Researcher: The target is an anti-sigma factor antagonist from Nocardioidaceae, possibly a single domain of the full protein, and the binder is a 90-residue minibinder.

Target sequence: MRQSTPVLIEIVPGEPVLLLGGDLDVRSTGELRAAVHDHIRRCGIDRVSPVIIDVSAVRSVDATALKVLAAASRQAQQYGVRVVLRGATPAVRRMLHLTHLIRLIEVEREAVPA

Starting design: SSKYIKEVKENEELKDIMEYLEKKLKDDPERLEKFAEYLVDVIEYLKEIEDDPKLRKRIVELLKKYVKKNIDKDLMYIGEKIYEELEAEQ

Computed backbone of the complex, before any changes:
Amino acid sequence: MRQSTPVLIEIVPGEPVLLLGGDLDVRSTGELRAAVHDHIRRCGIDRVSPVIIDVSAVRSVDATALKVLAAASRQAQQYGVRVVLRGATPAVRRMLHLTHLIRLIEVEREAVPA
Amino acid sequence: SSKYIKEVKENEELKDIMEYLEKKLKDDPERLEKFAEYLVDVIEYLKEIEDDPKLRKRIVELLKKYVKKNIDKDLMYIGEKIYEELEAEQ
């Protein structure tokens, strides 16, 4: 039996990074939406772009949670803010591609040395 | 013809499903184009998992199954069904 893991939401000090973790599903959708919206709005006021949403600590995800991120990314573009997913796990990447949400959310490619 | 349709038909794993969709959706070119675009994105993902041929093959099988069963559903629904079956197998 799978145990539910509370959503983790943390703003990384000094960087335009929102760290997400735990289970991102219908049970955490409201909390996720509010946190992402507030972070993007703050970054828009401060003229920060891209805003990084770090999902490397996310344990599980469903399509509903990814739709929240996709909607937030689309709304951010209207304010001139680019949202980028960092640390997408194989499961997250699989969900994004299979649901075609990959077209709606920019995913950071692996780091490449300059 | 569509650049996406041509690209999918060049992929040996997905050519047959693209031809099926062309036949079934001949009267709905907008939806056909949406499927073609989706399948191009799936091809890019299959390249990302080229070192896992078992998973790659299974995804192609499930695409064929769920696309044929749900041709009138949105792509997100189809994708969720594929994902759920993959998760159940692990």
């Amino acid at each position: 039996m799978r145990q539910s893991t509370p959503v983790l939401i943390e703003i990384v000090p000094g960087e335009p990074v929102l760290l997400l973790g735990g289970d991102l599903d219908v049970r955490s959708t409201g909390e996720l939406r509010a946190a992402v919206h507030d972070h993007i709005r703050r970054c828009g006021i401060d003229r920060v772009s891209p805003v990084i949403i770090d999902v490397s600590a996310v344990r599980s995800v469903d399509a509903t949670a990814l739709k929240v991120l996709a909607a937030a990314s689309r709304q951010a573009q209207q304010y001139g803010v680019r949202v980028v997913l960092r640390g997408a796990t194989p499961a997250v990447r699989r969900m994004l591609h299979l649901t075609h949400l990959i077209r709606l959310i920019e995913v950071e490619r692996e780091a490449v040395p300059a | 013809s569509s650049k996406y349709i041509k690209e999918v038909k060049e992929n040996e794993e997905l050519k047959d499903i693209m031809e099926y969709l062309e036949k079934k959706l001949k009267d709905d070119p907008e939806r056909l184009e949406k499927f073609a675009e989706y399948l191009v994105d799936v091809i890019e993902y299959l390249k990302e998992i080229e070192d896992d041929p078992k998973l790659r093959k299974r995804i192609v099988e499930l695409l064929k199954k769920y696309v044929k069963k749900n041709i009138d559903k949105d792509l997100m629904y189809i994708g969720e069904k594929i994902y759920e079956e993959l998760e159940a197998e692990q």

What does the site look like?

Modeller: It is mostly helical. The target offers Ala63, Thr64 and Lys67 on one side and a stretch from Ala91 to Arg103 on the other, including Leu98 and a loop residue, His100. The binder faces it with helices 3 and 5. Every structure and outcome here is computed, and none is measured.

Researcher: What does Glu37Leu do, in the binder's helix 3?

Modeller: It is computed to be favorable. Glu37 packs against the target's Arg103 and forms a salt bridge with it. Leucine gives up the bridge but lies against both Arg103 and His100, while the binder's Asp41 loses touch with the target's Ile102. Covering the histidine ring with a nonpolar side chain may be worth more than the charge pair. This design becomes the baseline.

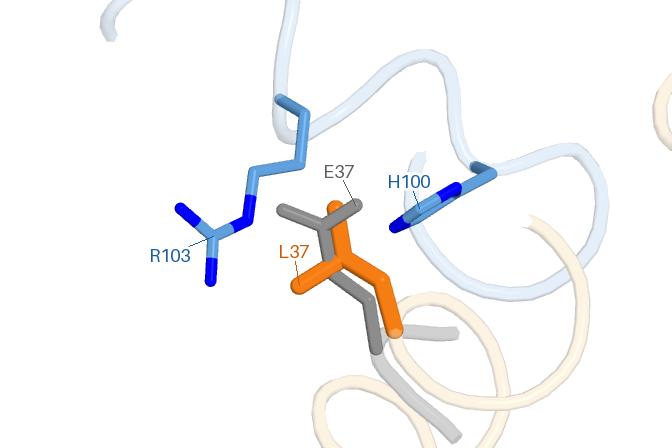
Glu37Leu beside the target's His100 and Arg103, with the old side chain gray, the new one orange and target residues blue. Only one of the repeated predictions is pictured each time, with dashes for its possible hydrogen bonds; some don't hold up in repeat predictions, and the text doesn't count them.

Researcher: How about Glu13Asn, Leu37Glu and Met76Phe together?

Modeller: The set is computed to be neutral, so the baseline stays. Binder position 13, in a loop, has no steady contact either way. Glu37 regains its salt bridge to the target's Arg103 and here reaches His100 too. In helix 5, Phe76 keeps methionine's contacts with the target's Ala63, Lys67 and Thr99 and adds Leu101. A gain there could be offsetting the loss of leucine, but this step cannot separate them.

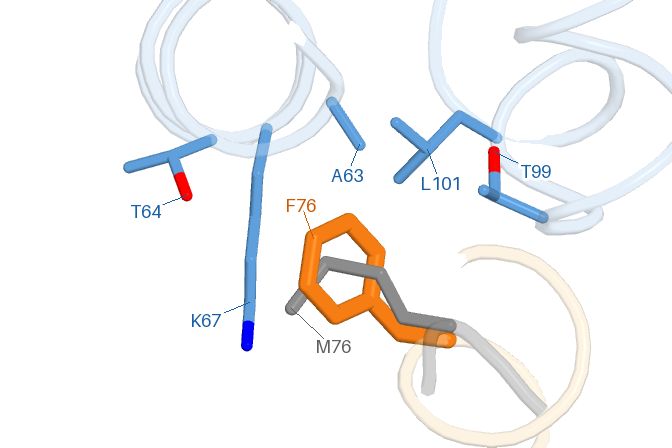
Met76Phe among the target's Ala63, Thr64, Lys67, Thr99 and Leu101.

Researcher: And Tyr38Lys with Tyr45Trp and Leu86Glu?

Modeller: That combination is computed to be strongly unfavorable, and no reliable binding arrangement emerges. In the baseline, the binder's Tyr38 hydrogen-bonds to the backbone of the target's Leu98 and rests against Leu98 and His100. Its Tyr45 lies along the target's Arg94 and His97, and its Leu86 grazes Arg94 and Leu98. New charges near that leucine or extra bulk at 45 could each be responsible.

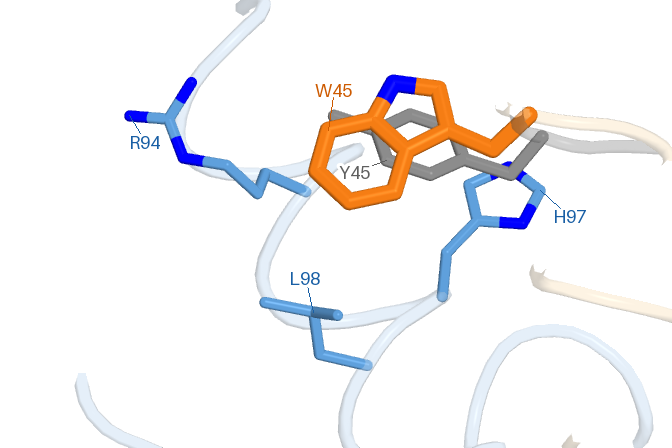
Tyr45Trp, with the variant laid onto the earlier design's pose, near the target's Arg94, His97 and Leu98.

Researcher: What happens with Glu48Gly alone?

Modeller: This substitution is computed to be neutral and is not kept. Glu48, in helix 3, forms a salt bridge with the target's Arg93, whereas glycine makes no steady contact. The bridge seems dispensable, perhaps because water competes well for exposed charges.

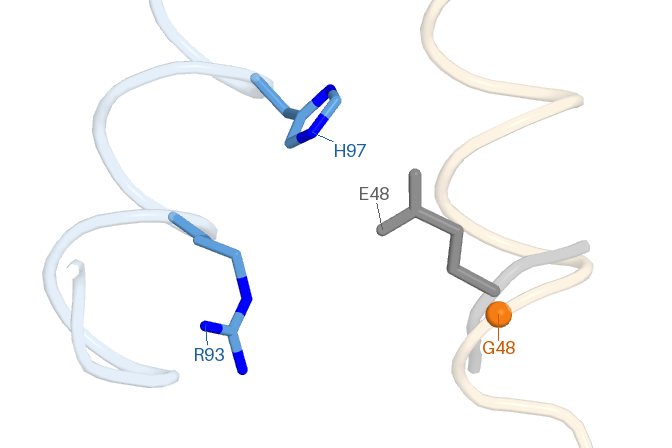
Glu48Gly near the target's Arg93 and His97.

Researcher: Suppose the step is Tyr38Trp, Asp41Tyr and Leu75Ile.

Modeller: Together they are computed to be neutral, leaving the baseline in place. Trp38 retains the hydrogen bond to the backbone of the target's Leu98 and the contact with His100, but no longer packs against Leu98. Asp41 hydrogen-bonds to the target's His100 and pairs with Arg103; tyrosine trades those polar links for packing against His100 and Ile102. Ile75 only brushes the His100 that leucine rests on, and the binder's Met76 exchanges the target's Ala63 for Leu101. New packing may compensate for the lost polar links.

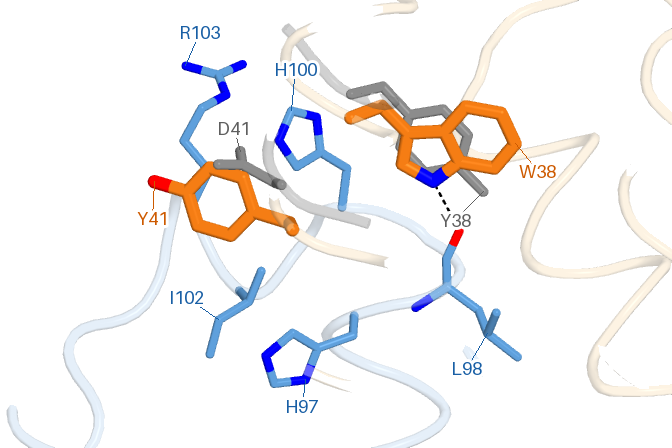
Asp41Tyr and Tyr38Trp with the target's His97, Leu98, His100, Ile102 and Arg103.

Researcher: What about Ile82Thr, in helix 5?

Modeller: It too is computed to be neutral, and isoleucine stays. Both side chains sit against the target's Leu98, although the binder's Leu75 now slips off the target's His100. Threonine is branched like isoleucine and has a methyl group, which may be enough to preserve the fit.

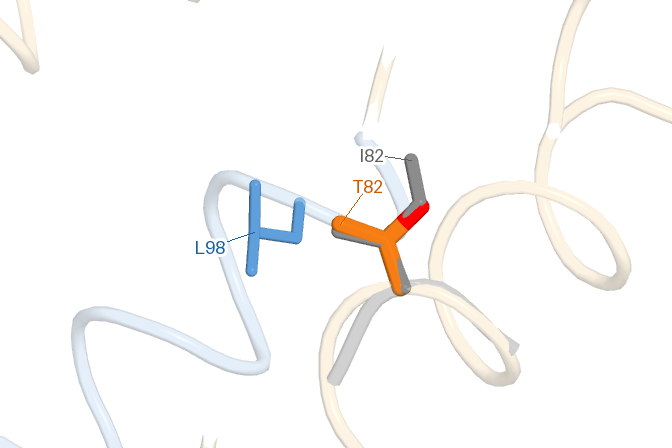
Ile82Thr next to the target's Leu98.

Researcher: And Glu80Ile, on the same helix?

Modeller: Ile80 is computed to be unfavorable and is dropped. It keeps glutamate's contact with the target's Ala63 and adds Leu66. However, the binder's Met76 loses the target's Ala63 and Thr99, and its Tyr83 loses Arg94. A branched, nonpolar side chain here may shift how helix 5 sits, costing its neighbors more than it gains.

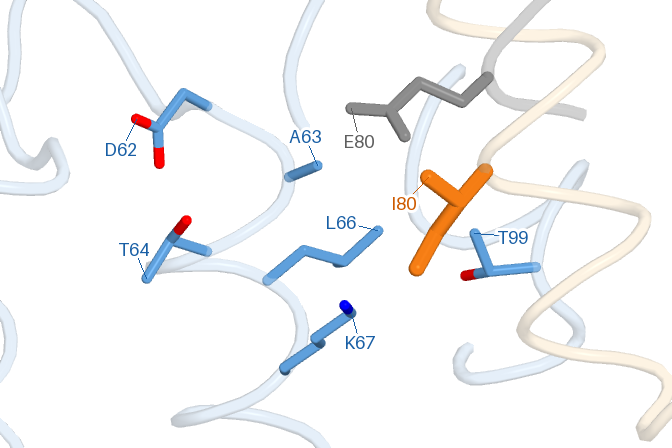
Glu80Ile near the target's Ala63, Thr64, Leu66 and Lys67.

Researcher: How does Ile82Lys fare?

Modeller: The change is computed to be unfavorable. Where isoleucine meets the target's Leu98, lysine makes no lasting contact, and the binder adopts a different pose. Since threonine is tolerated, the likely problem is a long, charged side chain against a nonpolar spot. The baseline keeps Ile82.

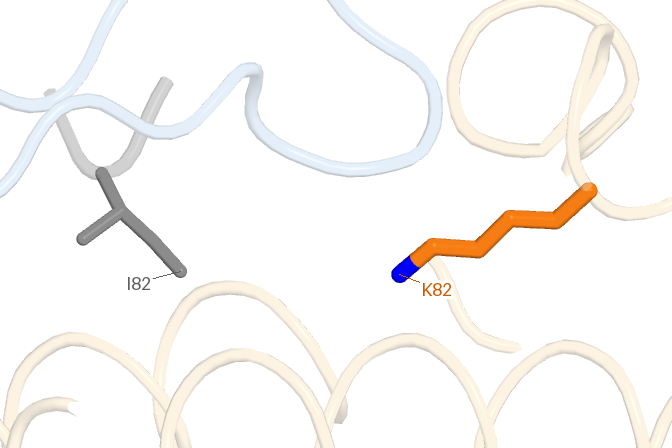
Ile82Lys, with the old binder laid onto the new pose and no target residue close enough to draw.

Researcher: What comes of Asp41Glu, Ile82Val and Tyr83Phe?

Modeller: Conservative as they look, they are computed to be unfavorable as a group, and none is kept. Glu41 reproduces aspartate's links to the target's His100 and Arg103, Val82 still meets Leu98, and Phe83 covers Arg94, Met95 and Leu98 just as tyrosine does. Elsewhere, the binder's Leu75 loses the target's His100 and its Met76 loses Ala63. That hints at a looser fit, but the contacts do not identify a cause.

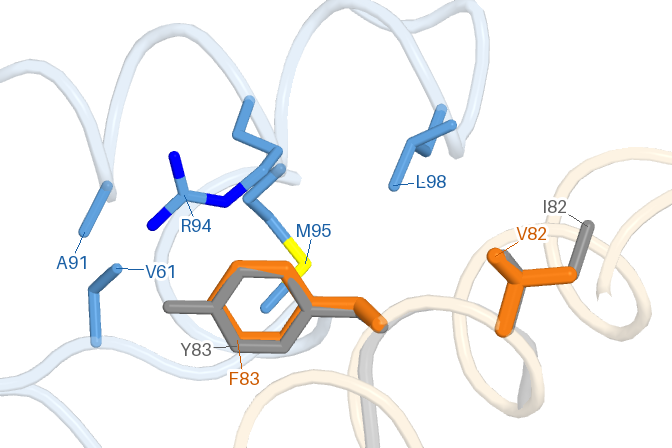
Tyr83Phe and Ile82Val with the target's Ala91, Arg94, Met95 and Leu98.

Researcher: How about Glu48Gly, Met76Tyr and Glu80Lys?

Modeller: This step is computed to be favorable, and all three substitutions enter the baseline. Tyr76 keeps methionine's contacts with the target's Ala63, Lys67 and Thr99, adds Leu101, and hydrogen-bonds to the backbone of Ala63 and Thr64. Lys80 rests on Ala63 as glutamate does. Gly48 again forfeits the bridge to the target's Arg93, and the binder's Tyr83 loses its contact with Arg94.

Gly48 makes no difference on its own earlier, which points toward the other two. Tyrosine is a plausible contributor, with a ring for packing and a hydroxyl for the backbone, but its effect is not separated from that of Lys80.

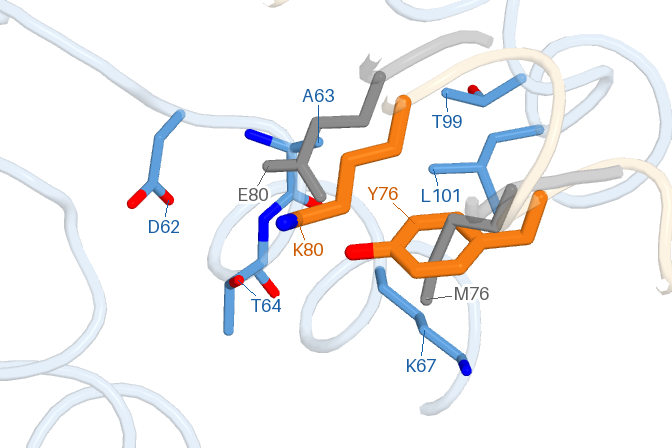
Met76Tyr and Glu80Lys with the target's Ala63, Thr64, Lys67, Thr99 and Leu101.

Researcher: What does Asn70Tyr do?

Modeller: Against the new baseline it is computed to be neutral. Position 70 lies in a binder loop, where neither residue steadily touches the target, so the ring has nothing to add. Asparagine remains.

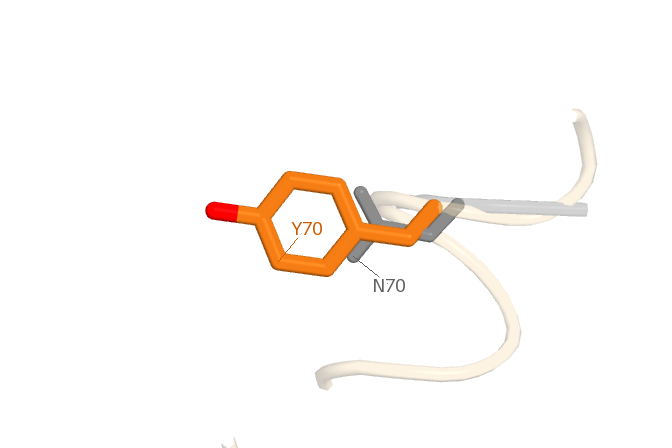
Asn70Tyr, with no target residue close enough to draw.

Researcher: And Ile17Val, Lys26Gly and Leu75Pro?

Modeller: The trio is computed to be neutral and is set aside. Binder positions 17, in helix 2, and 26, in a loop, do not engage the target before or after. Leu75 packs against the target's His100, while proline just skims Leu98, Thr99 and His100. As with isoleucine earlier, a lighter touch is tolerated, suggesting that position 75 carries little of the interface.

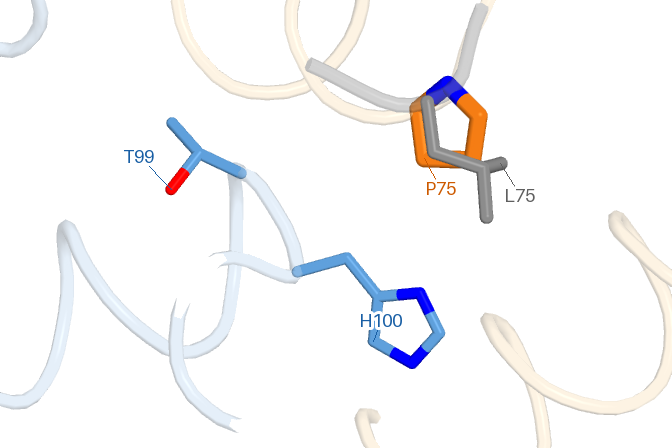
Leu75Pro near the target's Thr99 and His100.

Researcher: What about Arg31Lys, in helix 3?

Modeller: Swapping those is computed to be neutral, and the baseline is unchanged. The positive charge is preserved, and neither side chain holds a contact with the target.

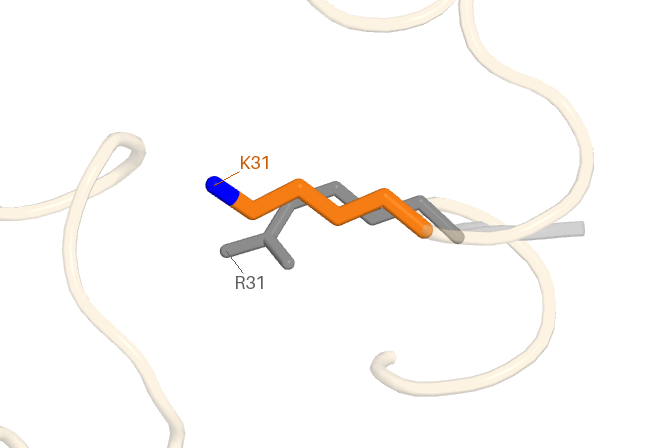
Arg31Lys, with no target residue near enough to be shown.

Researcher: How does Tyr76Arg turn out?

Modeller: Arginine there is computed to be strongly unfavorable. It loses tyrosine's hydrogen bonds to the backbone of the target's Ala63 and Thr64, along with the packing on Ala63, Lys67 and Thr99, leaving only Leu101. The binder's Leu75 and Lys80 also come away from the target's His100 and Ala63, and new packing by its Asp41 on Ile102 and Arg103 does not make up for it. Methionine, phenylalanine and tyrosine all fit this spot, so it probably wants uncharged bulk, and the target's Lys67 may repel arginine. Tyr76 stays.

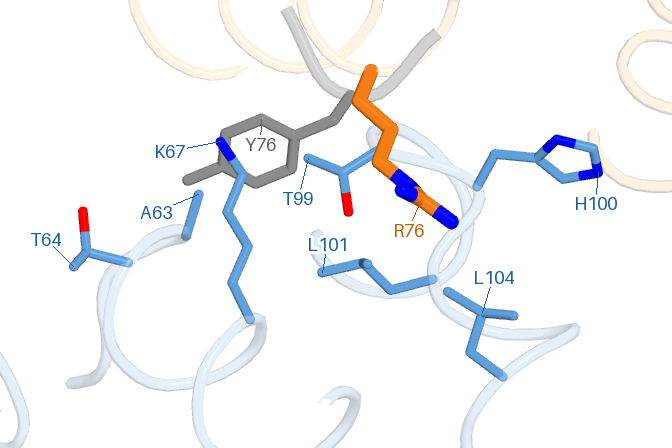
Tyr76Arg among the target's Ala63, Thr64, Lys67, Thr99 and Leu101.

Researcher: What of Asp41Gln, Tyr45Asn and Leu55Asp?

Modeller: They are computed to be strongly unfavorable together, and the binder has no dependable placement. Gln41 lacks the charge that pairs aspartate with the target's Arg103, and Asn45 lacks the ring that lies on Arg94 and His97. Leu55, in helix 4, scarcely reaches the target's Arg94, so aspartate there might instead disturb the binder's own fold. No single substitution can be blamed.

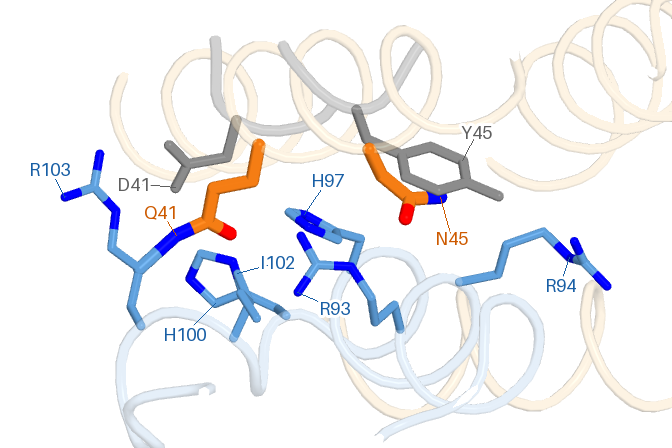
Asp41Gln and Tyr45Asn with the target's Arg94, His97, His100 and Arg103.

Researcher: And Leu37Ile, Asp41Phe and Ile82Asp?

Modeller: This set is also computed to be strongly unfavorable. The pose changes, and none of the new residues holds a contact. Positions 37 and 41 lose the target's His100 and Arg103, and position 82 loses Leu98. Asp82 echoes Lys82 in placing a charge by that leucine, which makes it a suspect, though the other substitutions may contribute. The baseline stands.

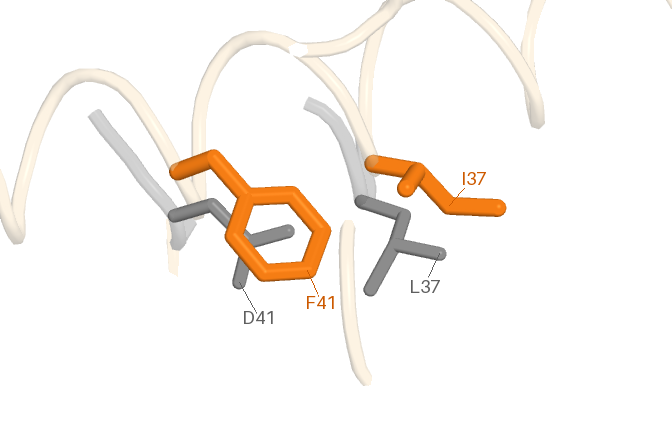
Asp41Phe and Leu37Ile, with the old binder laid onto the new pose and no target residue within drawing range.

Researcher: What happens with Tyr38Ala, Tyr76Leu and Ile82Met?

Modeller: The result is computed to be strongly unfavorable. Ala38 loses the hydrogen bond and packing at the target's Leu98 and hardly reaches His100. Leu76 preserves tyrosine's packing partners but cannot make its backbone hydrogen bonds. Met82 still meets Leu98, yet the binder's Tyr83 loses that residue and its Leu75 loses His100. The binder's Asp41 gains packing on the target's Ile102 and Arg103, and its Tyr45 a hydrogen bond to Arg94, without rescuing the design. Removing both tyrosines is a likely explanation, though their shares are unknown.

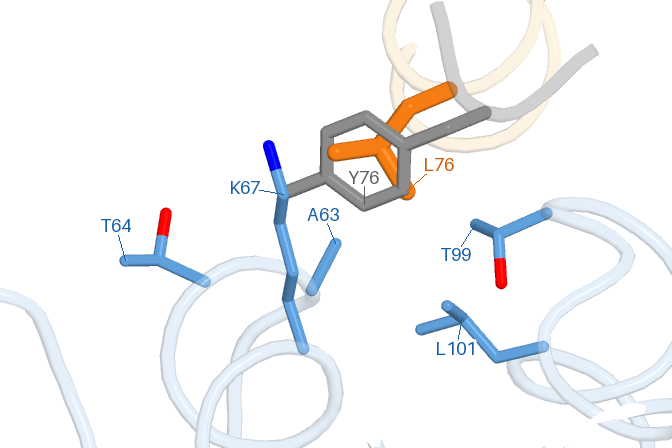
Tyr76Leu with the target's Ala63, Thr64, Lys67, Thr99 and Leu101.

Researcher: Which design is best overall?

Modeller: The baseline carrying Glu37Leu, Glu48Gly, Met76Tyr and Glu80Lys. It is computed to be far more favorable than the start, and its interface is predicted with confidence.

Final design: SSKYIKEVKENEELKDIMEYLEKKLKDDPERLEKFALYLVDVIEYLKGIEDDPKLRKRIVELLKKYVKKNIDKDLYYIGKKIYEELEAEQ

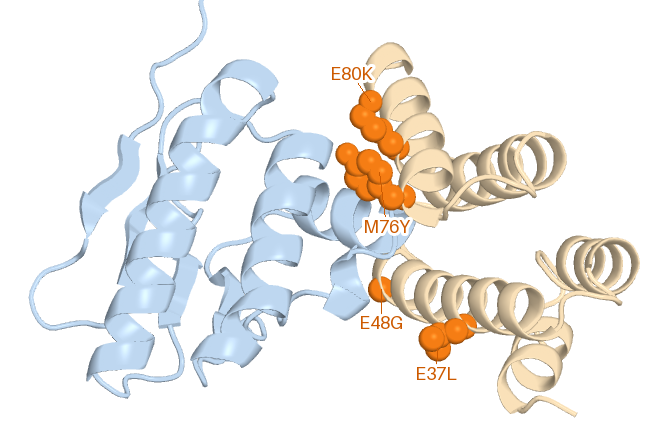
The whole final complex, with the target pale blue, the binder pale orange and side chains that differ from the start as orange spheres.

Researcher: So what does this target want from a binder?

Modeller: The predictions favor covering the target's Leu98 and His100 while hydrogen-bonding to its exposed backbone. On binder helix 3, that means leucine at 37 and an aromatic hydrogen-bond donor at 38. Asp41 pairs with the target's His100 and Arg103, and Tyr45 lies on Arg94 and His97, although 38, 41 and 45 change only in combinations, so their needs are less certain.

On helix 5, they favor tyrosine at 76, reaching the backbone of the target's Ala63 and Thr64, and a long polar residue at 80. A compact, uncharged side chain at 82 and Tyr83 cover the target's Leu98. Positions 48 and 75 appear forgiving. The predictions argue against arginine at 76, charge at 82, isoleucine at 80, and stripping the tyrosines from 38 and 76 together.